# Side-chain replacements in a minibinder against a PqqD family protein

The target was a PqqD family protein from Bacillota.

Target sequence: MEPIASPTRSDLLQKINEKKYRVNSDYLLREIAGEYAIIPVGTACQISNAVMVPNDTAAFLWNAFQQPRTISEVVAQALEEYEAAEDTIQNSALNFVHDTLRYALLEEVISL

Starting binder sequence: EIELEGGVLEIIEKDGKEYYQFINEKTGKVQLEVPVSQMSEETAIDFAEYFLKNDFPYFSFFFN

Modelled complex:
Amino acid sequence: MEPIASPTRSDLLQKINEKKYRVNSDYLLREIAGEYAIIPVGTACQISNAVMVPNDTAAFLWNAFQQPRTISEVVAQALEEYEAAEDTIQNSALNFVHDTLRYALLEEVISL
Amino acid sequence: EIELEGGVLEIIEKDGKEYYQFINEKTGKVQLEVPVSQMSEETAIDFAEYFLKNDFPYFSFFFN
């Protein structure tokens, strides 16, 4: 029997979708003058000079990851609240996770 | 430090911090660059392999 050395696209996406993520508590989402802003607090105030202005989609995803959540759970929540195609929501959630991890706004939560 | 089919995932240092970095060898693009504190090595491998198999359109929610 051949070992699985090269997982399929669907297998890889499922692995990524089942990992848990949580937003970094050193940042807060605020609505200011009808626009969202992610504002560093605590020690993050001294690190971040970037103005982070999420759109409505990013603000939804940020709030969804306030507690440890998988991408699958967040996509399911979004499907209940939005009239968008599942593929569109999935891609947005994956891109959000990738972007926020890059800037240390999101962290993977590893179960012991 | 991990060779994947079509790219290399390794740990680099930038500004005193260590990052998982994945470079697609065919395109020369950096497709992953995430601080090691933010994801496990297993997750970094999973992302790298996913990006190799997919035409993932990247866009930033936060930087215009």
């Amino acid at each position: 029997m051949e070992p699985i050395a090269s997982p399929t696209r669907s297998d890889l996406l499922q692995k990524i979708n089942e990992k848990k993520y949580r937003v970094n508590s050193d940042y807060l989402l605020r609505e200011i003058a009808g626009e969202y802003a992610i504002i560093p607090v605590g020690t993050a105030c001294q690190i971040s000079n970037a103005v982070m202005v999420p759109n409505d989609t990013a603000a939804f995803l940020w709030n969804a990851f306030q507690q440890p959540r998988t991408i699958s759970e967040v996509v399911a929540q979004a499907l209940e609240e939005y009239e968008a195609a599942e593929d569109t929501i999935q891609n947005s959630a994956l891109n959000f996770v990738h972007d926020t991890l890059r800037y240390a706004l999101l962290e993977e939560v590893i179960s012991l | 430090e991990i060779e994947l089919e079509g790219g290399v995932l390794e740990i680099i240092e930038k500004d005193g911090k260590e990052y998982y970095q994945f470079i697609n060898e065919k395109t020369g693009k950096v497709q992953l660059e995430v601080p090691v504190s933010q994801m496990s090595e297993e997750t970094a491998i999973d992302f790298a392999e996913y990006f190799l198999k997919n035409d993932f359109p990247y866009f930033s929610f936060f930087f215009n």

All structures and binding effects described here were predicted computationally, and none is an experimental observation.

## 1. Y50->K and Y58->S

The binder replacements Y50->K and Y58->S together came out far behind the starting design in the prediction. Y50, on the binder's helix, had rested against target L12, L13, I16 and L94, while Y58, in the following loop, had contacted target H98 and hydrogen-bonded to D99. Afterwards the binder could not be placed reliably on the target. A charged lysine probably suited the hydrophobic patch poorly, although its effect could not be separated from that of the serine. The starting design remained the current lead.

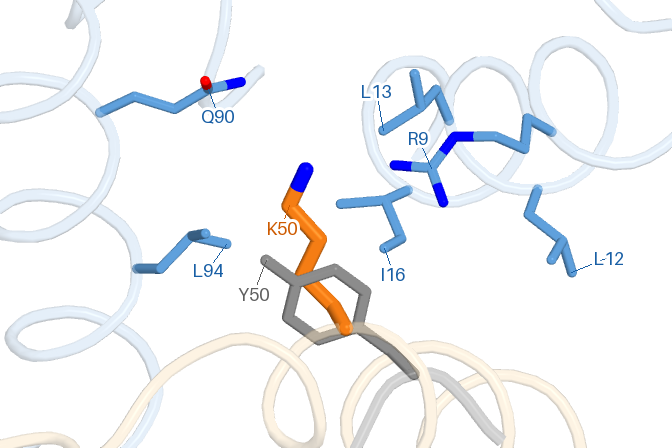
Binder Y50->K near target L12, L13, I16 and L94, with the old side chain in gray, the new one in orange and target residues in blue. Throughout, dashed lines are the polar contacts of just the one model drawn; only those that persist from model to model count as bonds in the text.

## 2. Q38->R

Q38->R, in the loop before the binder's helix, came out behind in the prediction. Glutamine had touched target A104 and hydrogen-bonded to the backbone of L106. Arginine kept the backbone bond to target E108 but traded those contacts for a salt bridge with E107, which apparently did not compensate for them.

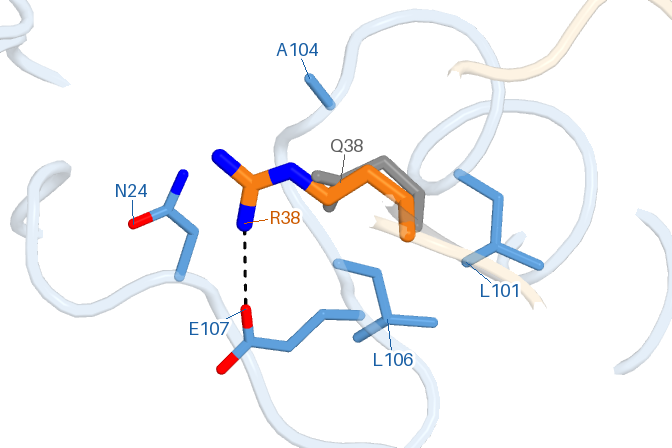
Binder Q38->R with target A104, L106 and E107.

## 3. F56->L

With F56->L, the design came out level with the current lead. The phenylalanine in the binder's loop had lain against target L94 and N95, whereas leucine only grazed N91. New backbone hydrogen bonds from binder F61 and F62 to target N55 may have offset the loss. The replacement was not kept.

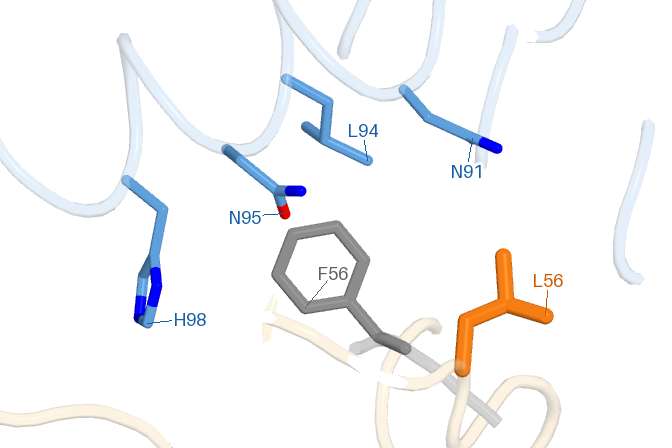
Binder F56->L beside target N91, L94 and N95.

## 4. F59->K

The prediction was essentially unchanged by F59->K, and the current lead stood. Binder F59 had leaned on target N95 and bonded to it through its backbone, while lysine made only marginal contact. This suggested that the ring contributed little.

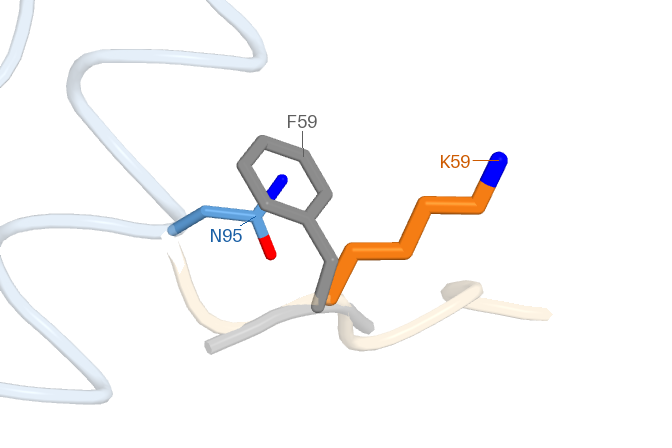
Binder F59->K next to target N95.

## 5. F51->T and N54->L

Two replacements in the binder's helix, F51->T and N54->L, put the design behind in the prediction. The shorter threonine lost the contact that F51 had made with target H98. Leucine could not reproduce the hydrogen bond from N54 to target R9 and scarcely reached that residue. Either loss could have been responsible, as neither replacement was tested alone.

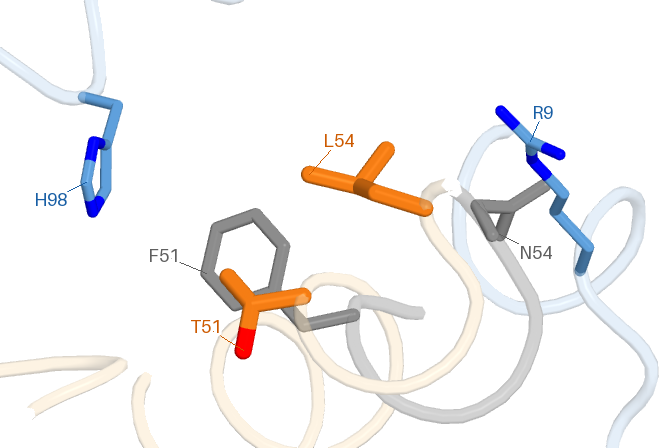
Binder N54->L and F51->T with target R9 and H98.

## 6. F59->Y

F59->Y came out neither ahead nor behind and was not retained. Tyrosine preserved the contact with target N95 but not the backbone hydrogen bond. Together with step 4, this indicated a permissive position in the binder's loop.

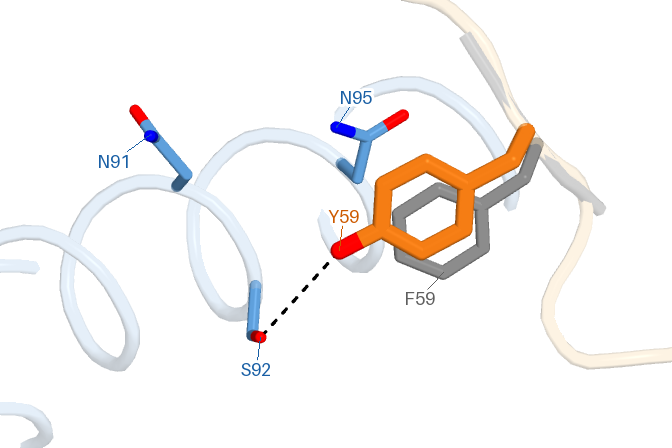
Binder F59->Y near target N91, S92 and N95.

## 7. D46->E and F63->L

Combining D46->E with F63->L left the design about even with the current lead. On the binder's helix, the longer glutamate kept the salt bridge to target K19 and the contact with K15, and also reached L12. Near the binder's C-terminus, leucine gave up the contact of F63 with target Y103. Neither replacement was carried forward.

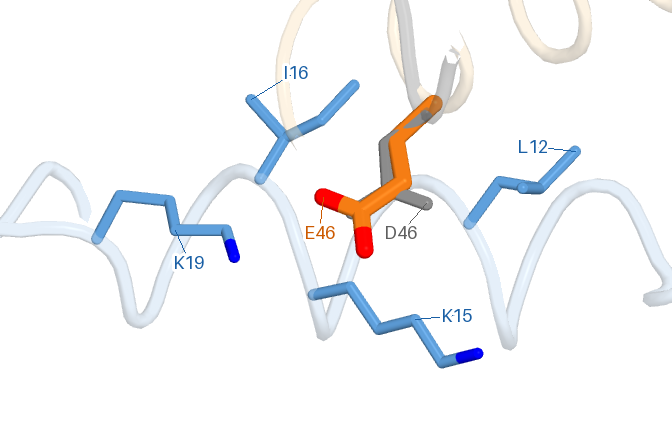
Binder D46->E with target L12, K15 and K19.

## 8. F61->L

F61->L made no appreciable difference to the prediction and was set aside. Binder F61 had touched target T57, A58, S92, N95 and F96. Leucine retained A58 and F96, and its backbone bonded to target N55 in place of D99. Binder F63 also gained a backbone bond to target V53, so the tail seemed able to rearrange around a smaller hydrophobic residue.

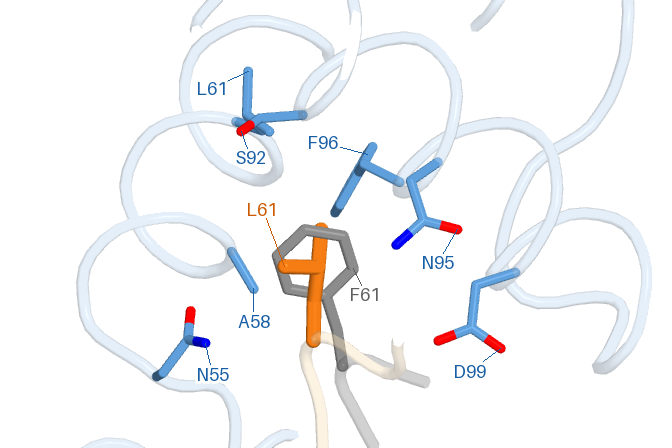
Binder F61->L among target N55, A58, F96 and D99.

## 9. D46->L

The design carrying D46->L finished level with the current lead and did not replace it. Leucine lost the salt bridge to target K19 and lay against K15 and I16, while binder T43 also lost its hold on K19. The salt bridge thus appeared dispensable here, perhaps because nonpolar contact took its place.

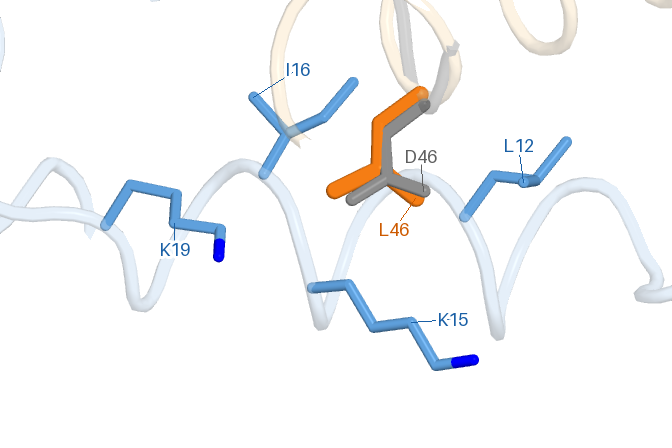
Binder D46->L beside target K15, I16 and K19.

## 10. F62->L

F62->L also came out even in the prediction, leaving the current lead in place. Binder F62 had occupied a broad, largely hydrophobic site that included target I38, M52, P54, F96 and L105, yet leucine merely brushed V53 and D99. The contacts did not explain why so extensive a loss cost so little.

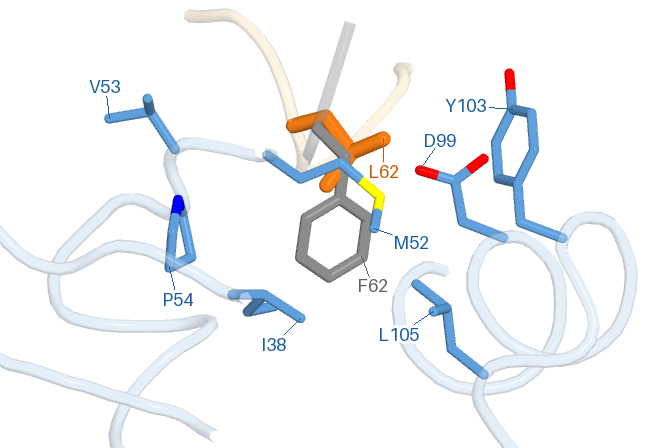
Binder F62->L with target I38, M52, V53, P54, D99 and L105.

## 11. S60->E

S60->E came out ahead in the prediction and gave a new current lead. Serine in the binder's loop had hydrogen-bonded to target D99, whereas glutamate lay against target S92 and bonded to it. A carboxylate is repelled by aspartate but readily accepts a hydrogen bond from serine, which may have favored the new loop position. The gain could also have come from accompanying contacts, those of binder F47, F51 and F56 with target H98, L94 and N91, respectively.

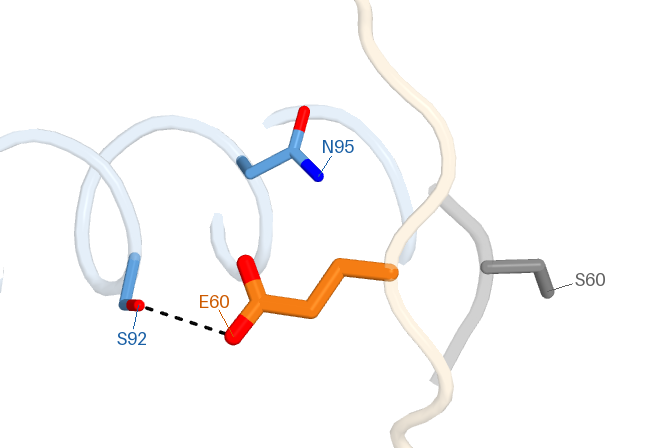
Binder S60->E near target S92 and N95, with the old binder superimposed on the new pose.

## 12. Y50->F and P57->N

Together, Y50->F and P57->N left the prediction about where it was, and neither was kept. Phenylalanine retained the tyrosine's contacts with target L12, L13, I16 and L94 and added R9, suggesting that the ring mattered more than the hydroxyl. In the binder's loop, asparagine lost the proline's contact with target H98.

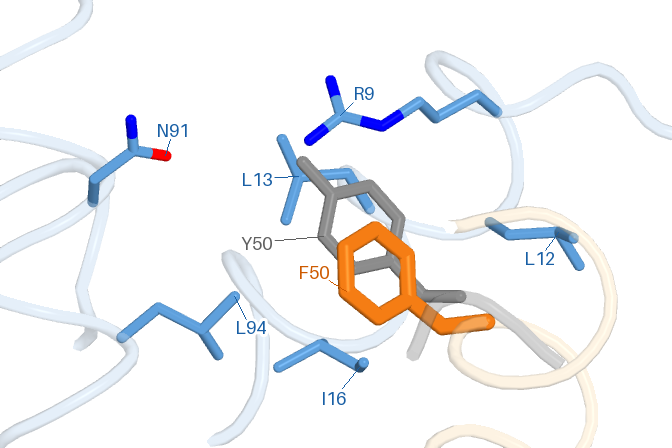
Binder Y50->F among target R9, L12, L13, I16 and L94.

## 13. F56->Y and Y58->K

The pair F56->Y and Y58->K moved the design ahead in the prediction, and both entered the current lead. Binder Y56 stayed against target L94 and formed a hydrogen bond to N91. Binder Y58 had by this stage been engaging target N91 and N95, and lysine kept only a glancing contact with N95. A ring bearing a hydroxyl plausibly suited the mixed polar and nonpolar surface facing position 56, but neither replacement could be credited alone.

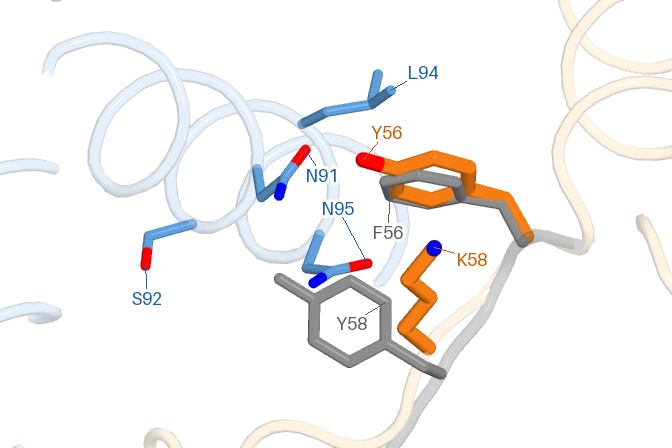
Binder F56->Y and Y58->K with target N91, S92, L94 and N95.

## 14. V34->D

V34->D, on the binder's fourth strand, came out far behind in the prediction. Valine had sat against target L101 and R102. Aspartate stayed by R102, left L101 and hydrogen-bonded to target H98, while binder T43 and Y56 lost their bonds to target K19 and N91. The cost of drawing a carboxylate out of water onto a partly nonpolar surface probably outweighed the new bond.

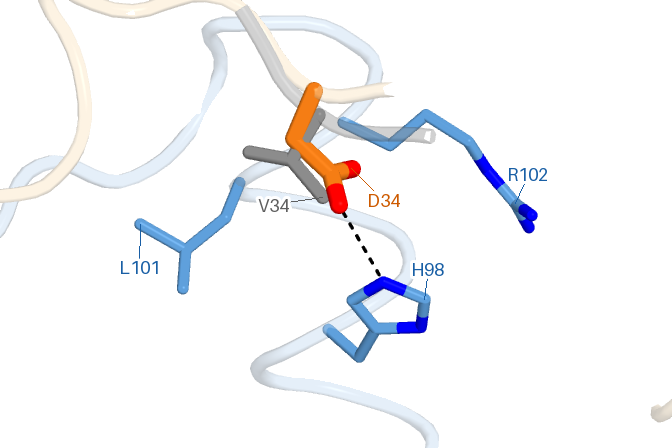
Binder V34->D beside target H98, L101 and R102.

## 15. V34->D and K53->D

When V34->D was paired with K53->D, the design again fell far behind the current lead. Binder D34 now formed a salt bridge with target R102. On the binder's helix, K53 had contacted target R9 and L12 and bonded to the backbone of P7, but aspartate made no lasting contact. Since V34->D had produced a large setback alone, the share due to K53->D remained uncertain.

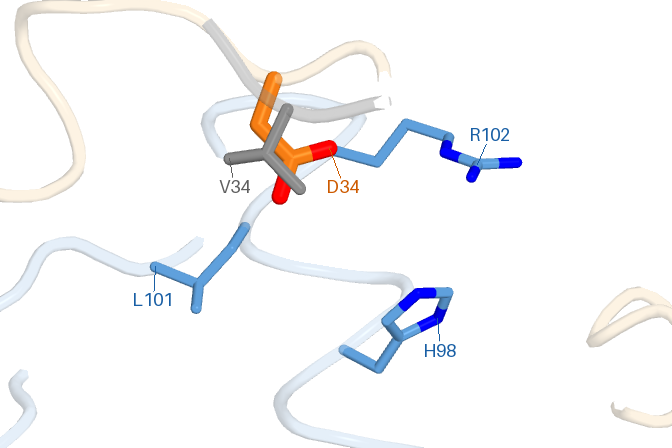
Binder V34->D with target H98, L101 and R102.

## 16. V30->I and Q38->T

With V30->I and Q38->T, the design came out ahead in the prediction and became the current lead. Binder position 30 had no consistent contact with the target before or after. Threonine kept the contact with target A104 and the backbone bond to E108, but not the bond to L106. Binder V34 and F47 also lost contact with target L101 and L94, respectively. The contacts therefore did not account for the gain, which could have come from either replacement.

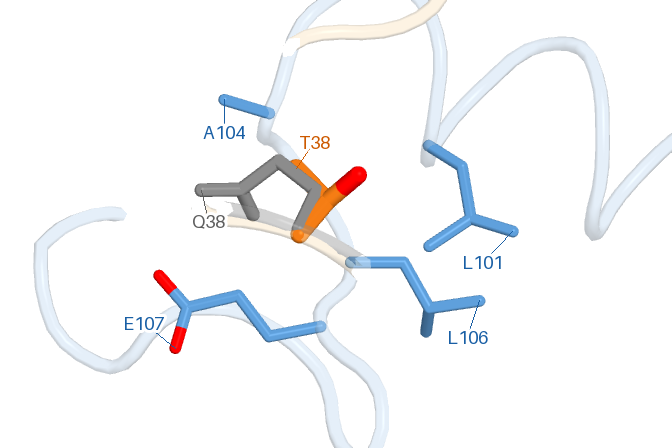
Binder Q38->T near target A104, L106 and E107.

## 17. E33->L and D46->A

E33->L with D46->A placed the design far behind in the prediction. Binder position 33, on the fourth strand, only skimmed target R102 with either side chain. Alanine at position 46 lost the salt bridge to target K19 and touched K15 and I16, and binder T43 separated from K19. Similar changes had been tolerated with leucine in step 9, so the salt bridge alone was an insufficient explanation. Alanine may have been too small to compensate, or E33->L or the intervening replacements may have mattered.

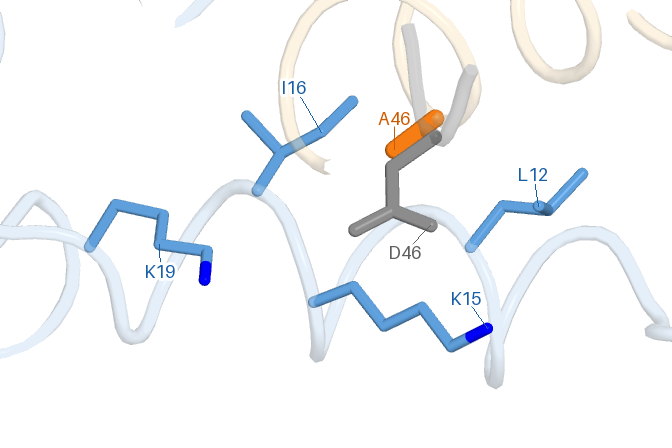
Binder D46->A with target K15, I16 and K19.

## The final design and the target's preferences

The best design was that of step 16, carrying V30->I, Q38->T, F56->Y, Y58->K and S60->E. It came out far ahead of the starting design in the prediction, with a confidently modelled interface.

Final binder sequence: EIELEGGVLEIIEKDGKEYYQFINEKTGKIQLEVPVSTMSEETAIDFAEYFLKNDYPKFEFFFN

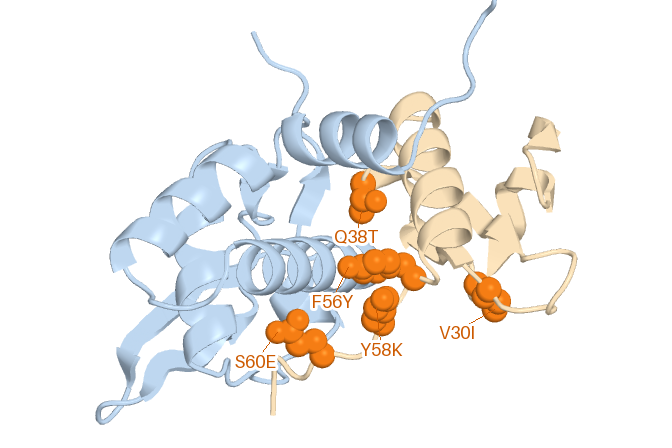
The final complex, with the target in pale blue, the binder in pale orange and side chains that differ from the start as orange spheres.

The predictions favored a binder helix that presented aromatic rings to the target's hydrophobic surface: F47 to target I16, Y21 and L101, Y50 to target L12, L13, I16 and L94, and F51 to target L94 and H98. Phenylalanine also appeared adequate at position 50. Polar residues bordered this core, with binder N54 bonding to target R9, binder S40 and T43 to target E108, and binder T43 and D46 to target K19. Position 46 also accepted glutamate or leucine in the starting design.

Outside the helix, the favored binder had nonpolar valine at 34 against target R102, compact threonine at 38 beside target A104, tyrosine at 56 spanning target N91 and L94, and glutamate at 60 bonding to target S92 and N95. Of the retained replacements, only S60->E was tested alone. Binder position 59 was permissive, and 61 to 63 each tolerated leucine, in a tail that finally formed backbone bonds to target V53 and N55.

The predictions disfavored aspartate at binder position 34 and arginine at 38, even where these made salt bridges. They also weighed against the pairs Y50->K with Y58->S, F51->T with N54->L, and E33->L with D46->A. Overall, they favored preserving the aromatic core and adjusting the polar contacts around it.